# Single and combined changes in a minibinder against 2-hydroxymuconate tautomerase

The target is 2-hydroxymuconate tautomerase, a small enzyme from Pseudomonadota. Its site comprises an exposed β-strand, a neighbouring helix and nearby loops, and the binder is a 90-residue miniprotein that presents a β-sheet to them.

Target sequence: MPFIECHIATGLSVARKQQLIRDVIDVTNKSIGSDPKIINVLLVEHAEANMSISGRIHGEAASTERTPAVS

Starting binder sequence: GVEVLSYERRPPDPEGGPVIRAVFQKGDKLLWIAVYPEEDPELGGYEILVLEFDRKTHKAYLEPEPIRVKTLDEAEEKLKELLEEFEASQ

Folding the sequences together gives this model.
Amino acid sequence: MPFIECHIATGLSVARKQQLIRDVIDVTNKSIGSDPKIINVLLVEHAEANMSISGRIHGEAASTERTPAVS
Amino acid sequence: GVEVLSYERRPPDPEGGPVIRAVFQKGDKLLWIAVYPEEDPELGGYEILVLEFDRKTHKAYLEPEPIRVKTLDEAEEKLKELLEEFEASQ
Repeated sequence: MPFIECHIATGLSVARKQQLIRDVIDVTNKSIGSDPKIINVLLVEHAEANMSISGRIHGEAASTERTPAVS
Repeated sequence: GVEVLSYERRPPDPEGGPVIRAVFQKGDKLLWIAVYPEEDPELGGYEILVLEFDRKTHKAYLEPEPIRVKTLDEAEEKLKELLEEFEASQ
């Protein structure tokens, strides 16, 4: 029974979150073959400052907000 | 390499479903990209959500900053860039 834990930033509308859940269920069904009725999806919302995805740190491309040049 | 599991284009959905949805696989990772019409009518265009799923942990991670483009052609160009980055990643 797949249990999919989706970590996302805050700020998505309720409608967009619902669509994301539907998409996750559908893709899981098609790619893994699990029955959609047994796929469990949990959205866990985080402030962007609390996340690093694929090694990227929020704001690092313009990282001047918290760490001045040379900081 | 990267395997294409699905690539779908859809007409606009009144309920706000994606107009493009693509899934790619590389080893234990899936890259899920969905292109939605912008919700804010003043912005227009499209919002691209990028979700990376890790099959080892059963966790998915949405890129925190959605990408915005004006046209579906631009969305597909951005999708190619994301795929190239996914292919190059470890």

All structures and binding outcomes described here come from computation, not measurement. Each mutant is made from the current lead, the best design so far, and compared with it.

## W32L and E47R

Scored against the starting design, W32L/E47R is predicted to bind worse. In the binder's third strand, W32 rests on target V24 and V27, while E47 in the fourth forms a salt bridge with target R16. The mutant cannot be placed reliably. Turning that bridge into a pair of positive charges is a plausible cause, though the two changes are not separated.

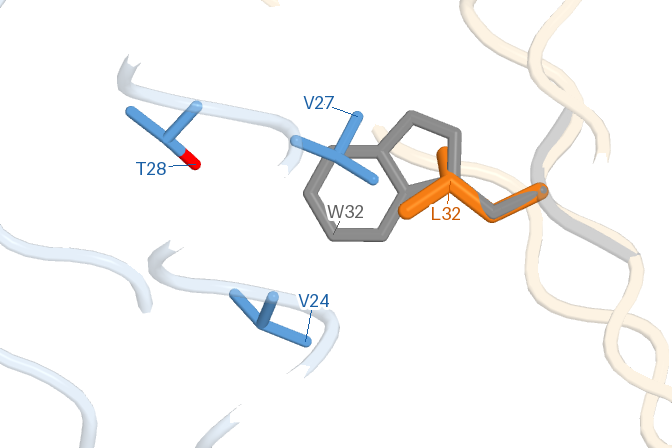
W32L, superimposed on the earlier pose, near target V24, V27 and T28, with the old side chain gray, the new one orange and target residues blue. These views use one predicted model apiece and draw its polar contacts as dashes; a bond that most other predictions lack is treated as absent in the text.

## L62F

L62F gives a predicted loss in affinity. Binder L62, in the fifth strand, hydrogen-bonds through its backbone to target H7 and packs against target I8. With phenylalanine the binding mode becomes uncertain, suggesting that a rigid ring fits poorly where the two strands pair.

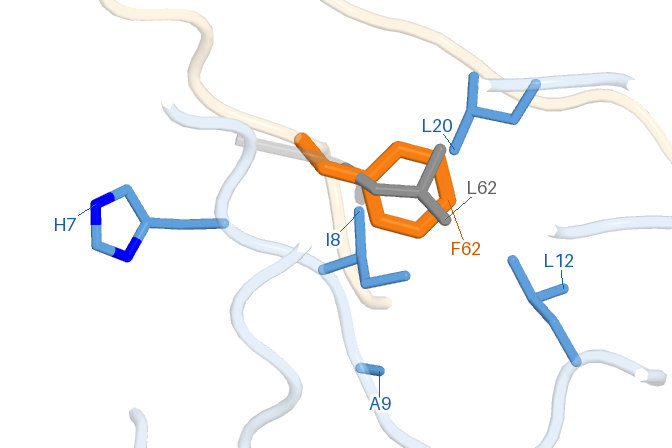
L62F with target H7, I8, A9, L12 and L20.

## L30V

The modelled affinity of L30V appears higher. In the binder's third strand, L30 only grazes target S31, and valine grazes target V27 and S31. Elsewhere, binder L5 and S6 gain packing on target K30, H58 reaches target I32, and E8 no longer lies near the like-charged target D26, although P18 and R21 lose some packing. The benefit may come from a small reseating of the binder. L30V becomes the current lead.

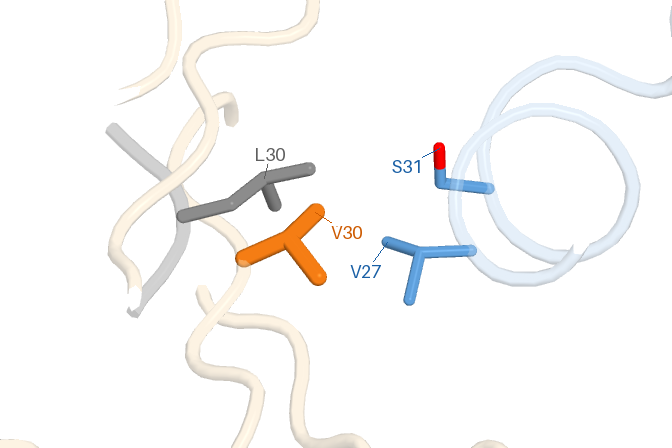
L30V beside target V27 and S31.

## G16R, Y61Q and E63Q

Taken together, G16R, Y61Q and E63Q may well weaken predicted binding. The new arginine, in a binder loop, finds no stable partner. Q61 loses the tyrosine's packing on target H7, and neutral Q63 gives up a salt bridge with target R56. Binder L5 and S6 also lose their packing on the target helix, and new contacts elsewhere apparently do not compensate.

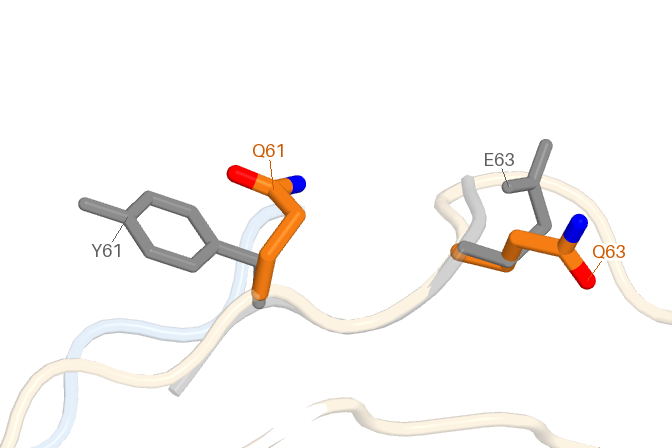
Y61Q and E63Q, with the old binder superimposed on the new pose and no target residue near enough to draw.

## E47D, L62W and E63Y

Swapping in E47D, L62W and E63Y is expected to leave a weaker binder. No dependable pose emerges. The changes shorten the acid paired with target R16, put a large ring beside target I8, and remove the acid paired with target R56. The tryptophan echoes L62F, but any of them could contribute.

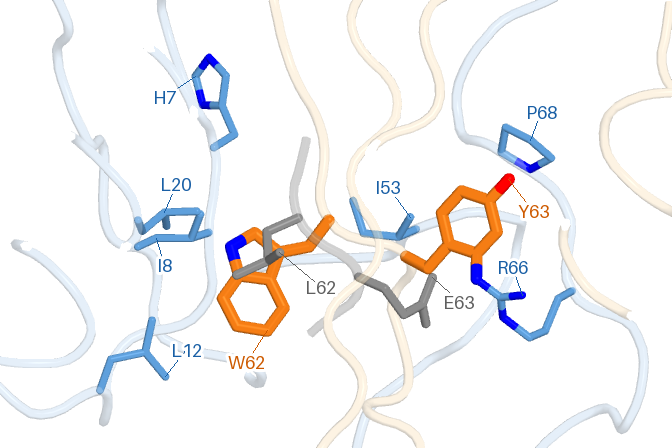
L62W and E63Y with target H7, I8, L12, L20, I53, R66 and P68.

## L51M and Y61K

The prediction is that L51M/Y61K weakens binding. Binder L51, in the fourth strand, lies at the edge of contact with target C6, L20 and V24, and Y61 packs on target H7. The mutant's placement is uncertain, so contacts cannot show whether the more flexible methionine or the lost ring matters more.

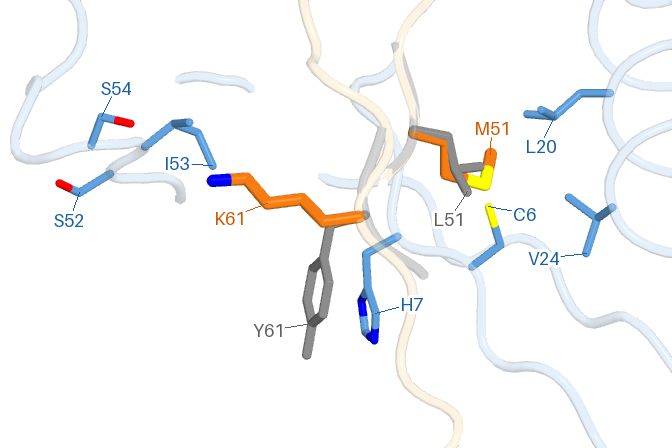
L51M and Y61K, superimposed on the earlier pose, with target C6, H7, L20, V24, S52, I53 and S54.

## E39H, H58W and Y61Q

Against the current lead, E39H/H58W/Y61Q is predicted to bind far worse. Binder E39, in a loop, hydrogen-bonds to target S13 and lies against R16. Binder H58 sits among target P2, I4 and I32 and pairs its backbone with target E5. Tryptophan may crowd that spot, but the acid and the Y61 ring are also gone, and no reliable pose remains to distinguish these effects.

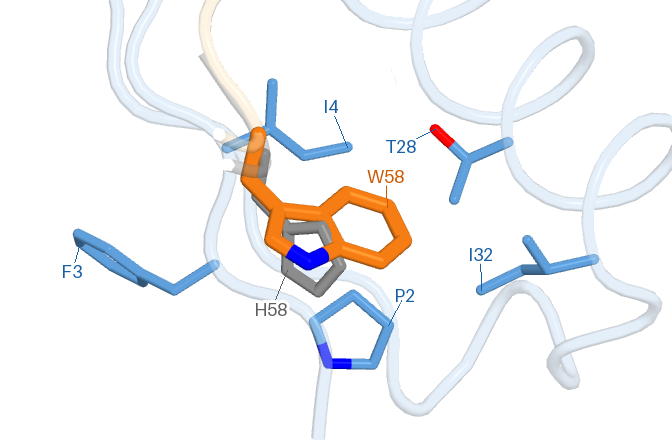
H58W among target P2, F3, I4, T28 and I32.

## S6D, P18L and A60D

S6D/P18L/A60D gives a large predicted loss in affinity. The complex is not modelled with confidence. In the lead, binder S6 and P18 touch target K30 and Q19 respectively. Binder A60 is more central, forming backbone hydrogen bonds with target E5 and H7 while packing on C6. Burying a carboxylate there would probably be costly.

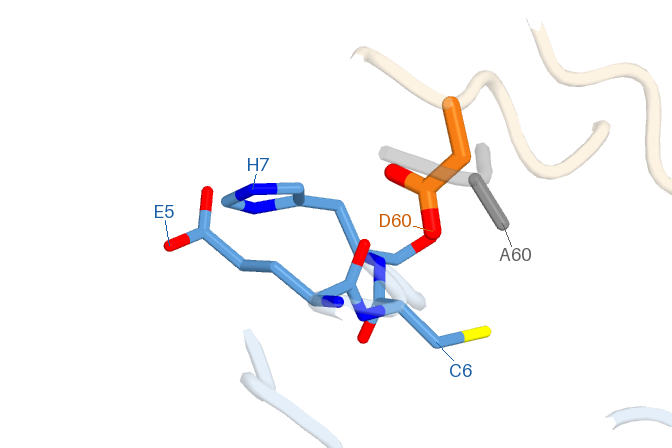
A60D, superimposed on the earlier pose, against target E5, C6 and H7.

## A60R, E63D and E65D

The computed affinity of A60R/E63D/E65D is much lower. Again the pose is unresolved. The aspartates shorten two binder loop acids, E63 bridging to target R56 and E65 lying near the like-charged target E48. Arginine at position 60 is a likelier culprit, since it puts a long, charged side chain where a methyl group meets target C6.

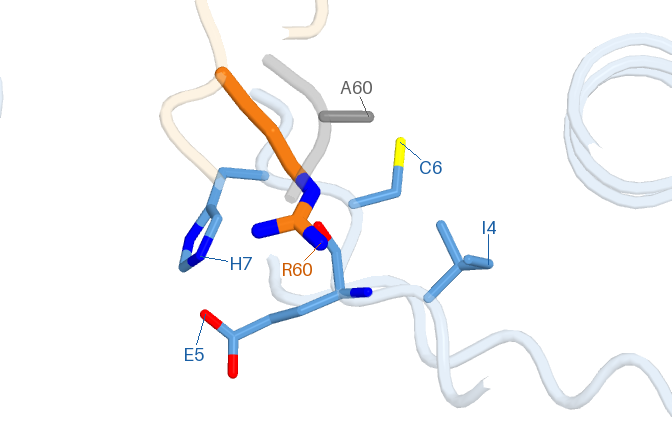
A60R, superimposed on the earlier pose, with target I4, E5, C6 and H7.

## P18I and L62I

P18I/L62I may well bind far less tightly, according to the prediction. It has no trustworthy pose. The binder loop loses the proline that touches target Q19, and the side chain against target I8 keeps its size but branches closer to the backbone. Shape may therefore matter at position 62, although the loop change confounds this reading.

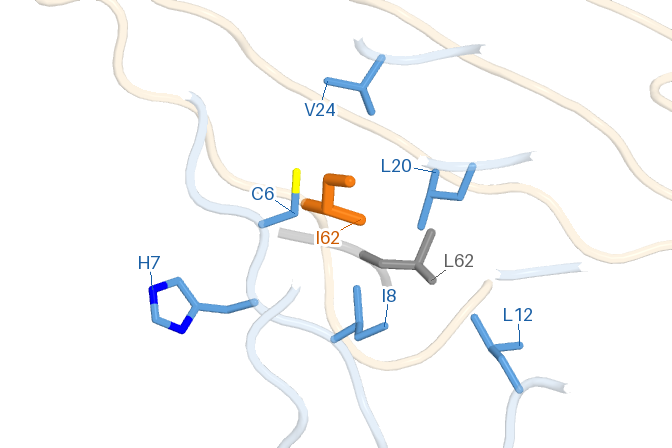
L62I with target C6, H7, I8, L12, L20 and V24.

## L49F, F53Y and H58F

Swapping in L49F, F53Y and H58F is expected to leave an about equally good binder. In the fourth strand, F49 adds target L12 to its packing on R16, and Y53 keeps target I4 while reaching V27 and hydrogen-bonding to T28. F58 reproduces the histidine's contacts, but binder K59 loses its salt bridge with target E5. The added contacts bring no net gain, and the lead stands.

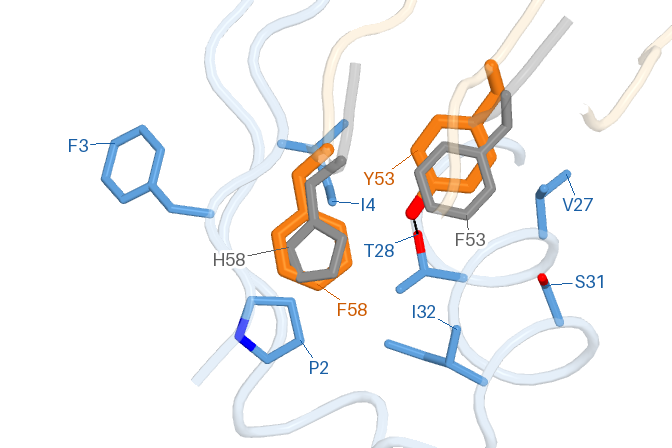
H58F and F53Y with target P2, F3, I4, V27, T28, S31 and I32.

## E39D, A60L and Y61R

The prediction is that E39D/A60L/Y61R greatly weakens binding. The mutant has no well-defined placement. It shortens the acid that reaches target S13, replaces the ring on target H7, and enlarges the residue against target C6. Because leucine is uncharged, the result hints that bulk itself is a problem at binder position 60, though no mutant isolates it.

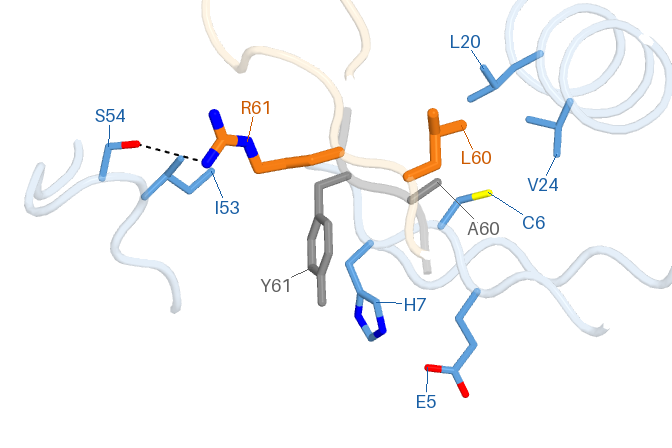
A60L and Y61R with target E5, C6, H7, L20, V24, I53 and S54.

## R21K and W32A

Scored against the current lead, R21K/W32A is predicted to bind better. K21, in the binder's second strand, keeps the salt bridges with target D23 and D26 without arginine's closeness to target K30. A32 retains only target V27 from the tryptophan's contacts with L20, D23 and V27, while binder L62 now reaches target L20. Less bulk may let the sheet settle against the helix, and the earlier W32L/E47R loss now points more toward E47R. Both changes are carried forward.

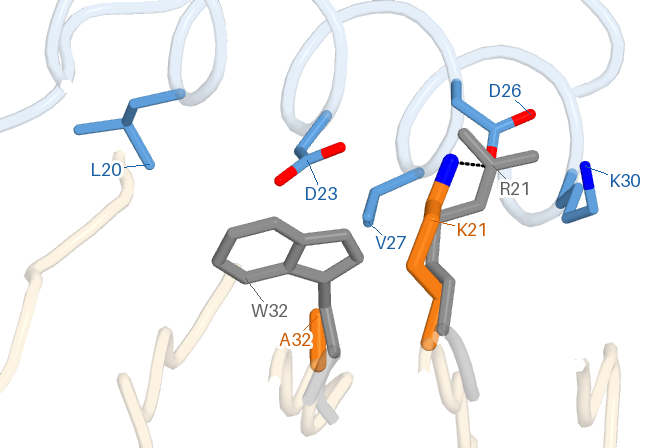
R21K and W32A facing target L20, D23, D26, V27 and K30.

## Y36R, L49F and K59I

Y36R/L49F/K59I gives a predicted gain in affinity. In the third strand, R36 turns the tyrosine's hydrogen bond with target D23 into a salt bridge and adds a hydrogen bond to target Q19, despite lying near the positive target R16. Binder F49 still packs on that arginine, and the P37 backbone now hydrogen-bonds to it. I59 gives up the salt bridge with target E5, and binder V23 loses target V27. Better polar pairing along the helix may outweigh these losses. All three changes join the lead.

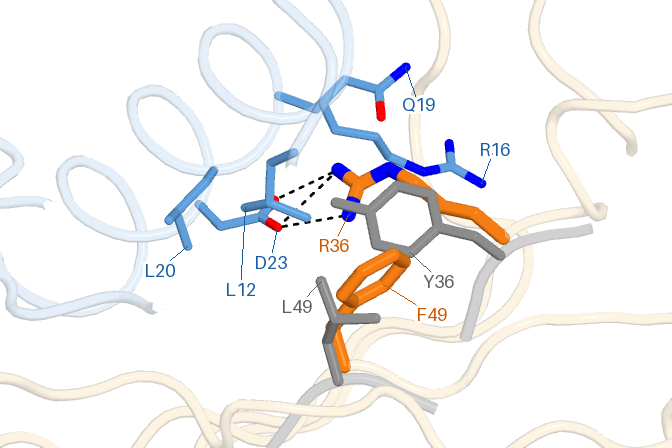
Y36R and L49F with target L12, R16, Q19, L20 and D23.

## H58M

The modelled affinity of H58M appears about the same. Methionine keeps the packing on target P2, I4 and I32 and the backbone bond to target E5. Binder Q25 gains a hydrogen bond to target S31, while F53 loses target T28. As with phenylalanine, the spot seems to need filling more than it needs histidine's polarity. The lead keeps H58.

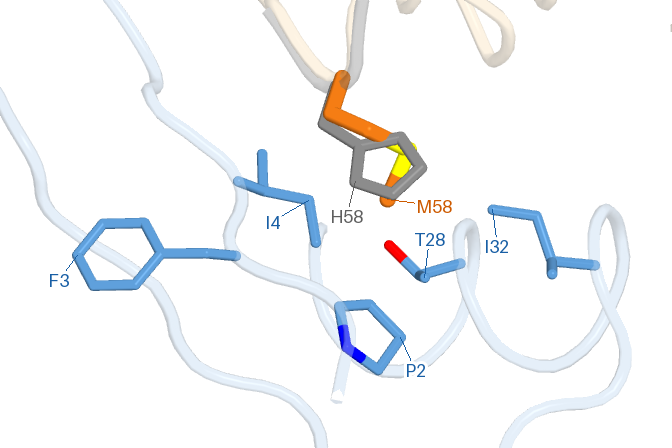
H58M among target P2, F3, I4, T28 and I32.

## A34G, E39H and L62Q

Taken together, A34G, E39H and L62Q may well leave predicted binding far weaker. Binder G34 loses a marginal contact with target D23, and glycine tends to destabilize strands. H39 loses the hydrogen bond to target S13 and scarcely reaches R16, which also loses binder R36 and P37 contacts. Q62 keeps the backbone bond to target H7 but leaves I8, placing a polar amide against target L20. The damage is probably shared.

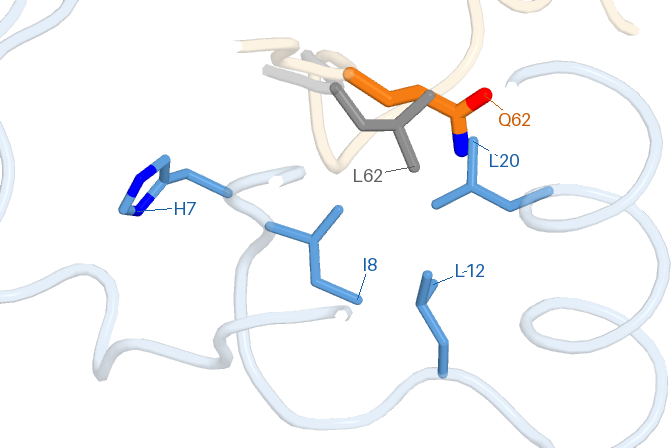
L62Q with target H7, I8, L12 and L20.

## E47A, L51N and F53M

Swapping in E47A, L51N and F53M is expected to leave a much weaker binder. Its position on the target is uncertain. Alanine cannot bridge to target R16, asparagine brings polarity near target C6, L20, V24 and V27, and methionine replaces a ring packed on target I4, V27, T28 and I32. Their separate costs are unresolved here.

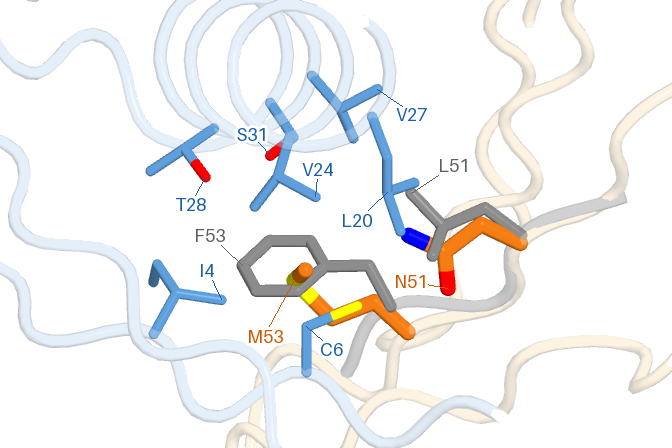
F53M and L51N, superimposed on the earlier pose, with target I4, C6, L20, V24, V27, T28 and S31.

## S6D and F53M

The prediction is that S6D/F53M strengthens binding. D6, in the binder's first strand, adds a salt bridge with target K30, though it lies near target D26. M53 packs only on target I4, but binder V23 regains target V27 and Q25 hydrogen-bonds to target S31. The charge pair and a reseating along the helix may both help. Each change appeared earlier in a much weaker mutant, which shifts suspicion there to the accompanying changes. This pair becomes part of the lead.

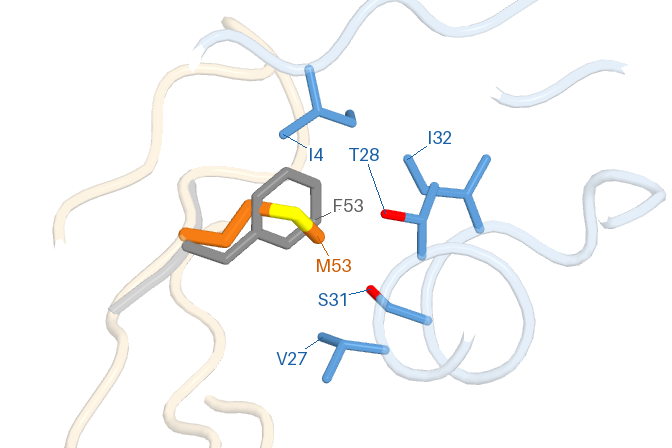
F53M with target I4, V27, T28, S31 and I32.

## E39M and I59N

Against the current lead, E39M/I59N is predicted to bind worse. Binder M39 still packs on target R16 but loses the hydrogen bond to target S13, along with the negative charge. N59, like isoleucine, only brushes target E5 and H7, so position 39 is the likelier source of the loss. Neither change is kept.

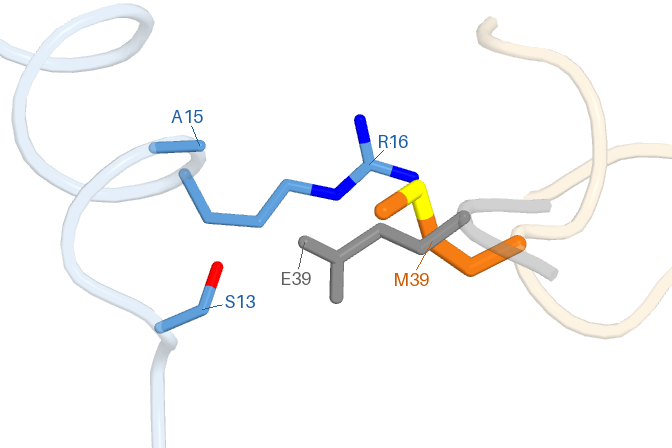
E39M beside target S13, A15 and R16.

## The final design

The best design carries S6D, R21K, L30V, W32A, Y36R, L49F, F53M and K59I. It is predicted to bind far better than the starting design, with a confidently modelled interface.

Final binder sequence: GVEVLDYERRPPDPEGGPVIKAVFQKGDKVLAIAVRPEEDPELGGYEIFVLEMDRKTHIAYLEPEPIRVKTLDEAEEKLKELLEEFEASQ

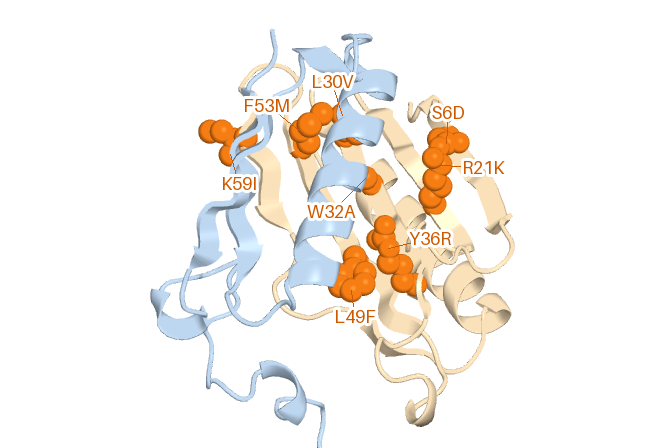
The final complex, with the target pale blue, the binder pale orange and side chains that differ from the start as orange spheres.

## What the target asks of a binder

The predictions favor a binder strand whose positions 58, 60 and 62 pair by backbone with target E5 and H7. Position 58 accepts histidine, methionine or phenylalanine against target P2, I4 and I32. Position 60 favors a small alanine against target C6, and position 62 a leucine against target I8 and L20. Binder Y61 and E63, which meet target I53 and R56 in the final design, are best retained.

Along the helix, the predictions favor complementary charges: binder E39 and E47 around target S13 and R16, R36 toward target D23, K21 toward target D26, and D6 toward target K30. Modest nonpolar side chains at binder positions 30, 32 and 53 suit the region around target I4, V27 and S31, where more contacts do not ensure better predicted binding.

The changes to avoid are bulk or charge at binder position 60, rings, β-branching or polarity at 62, and replacement of E39, E47, L51 or Y61. Apart from L62F, these warnings rest on combined changes and remain inferences.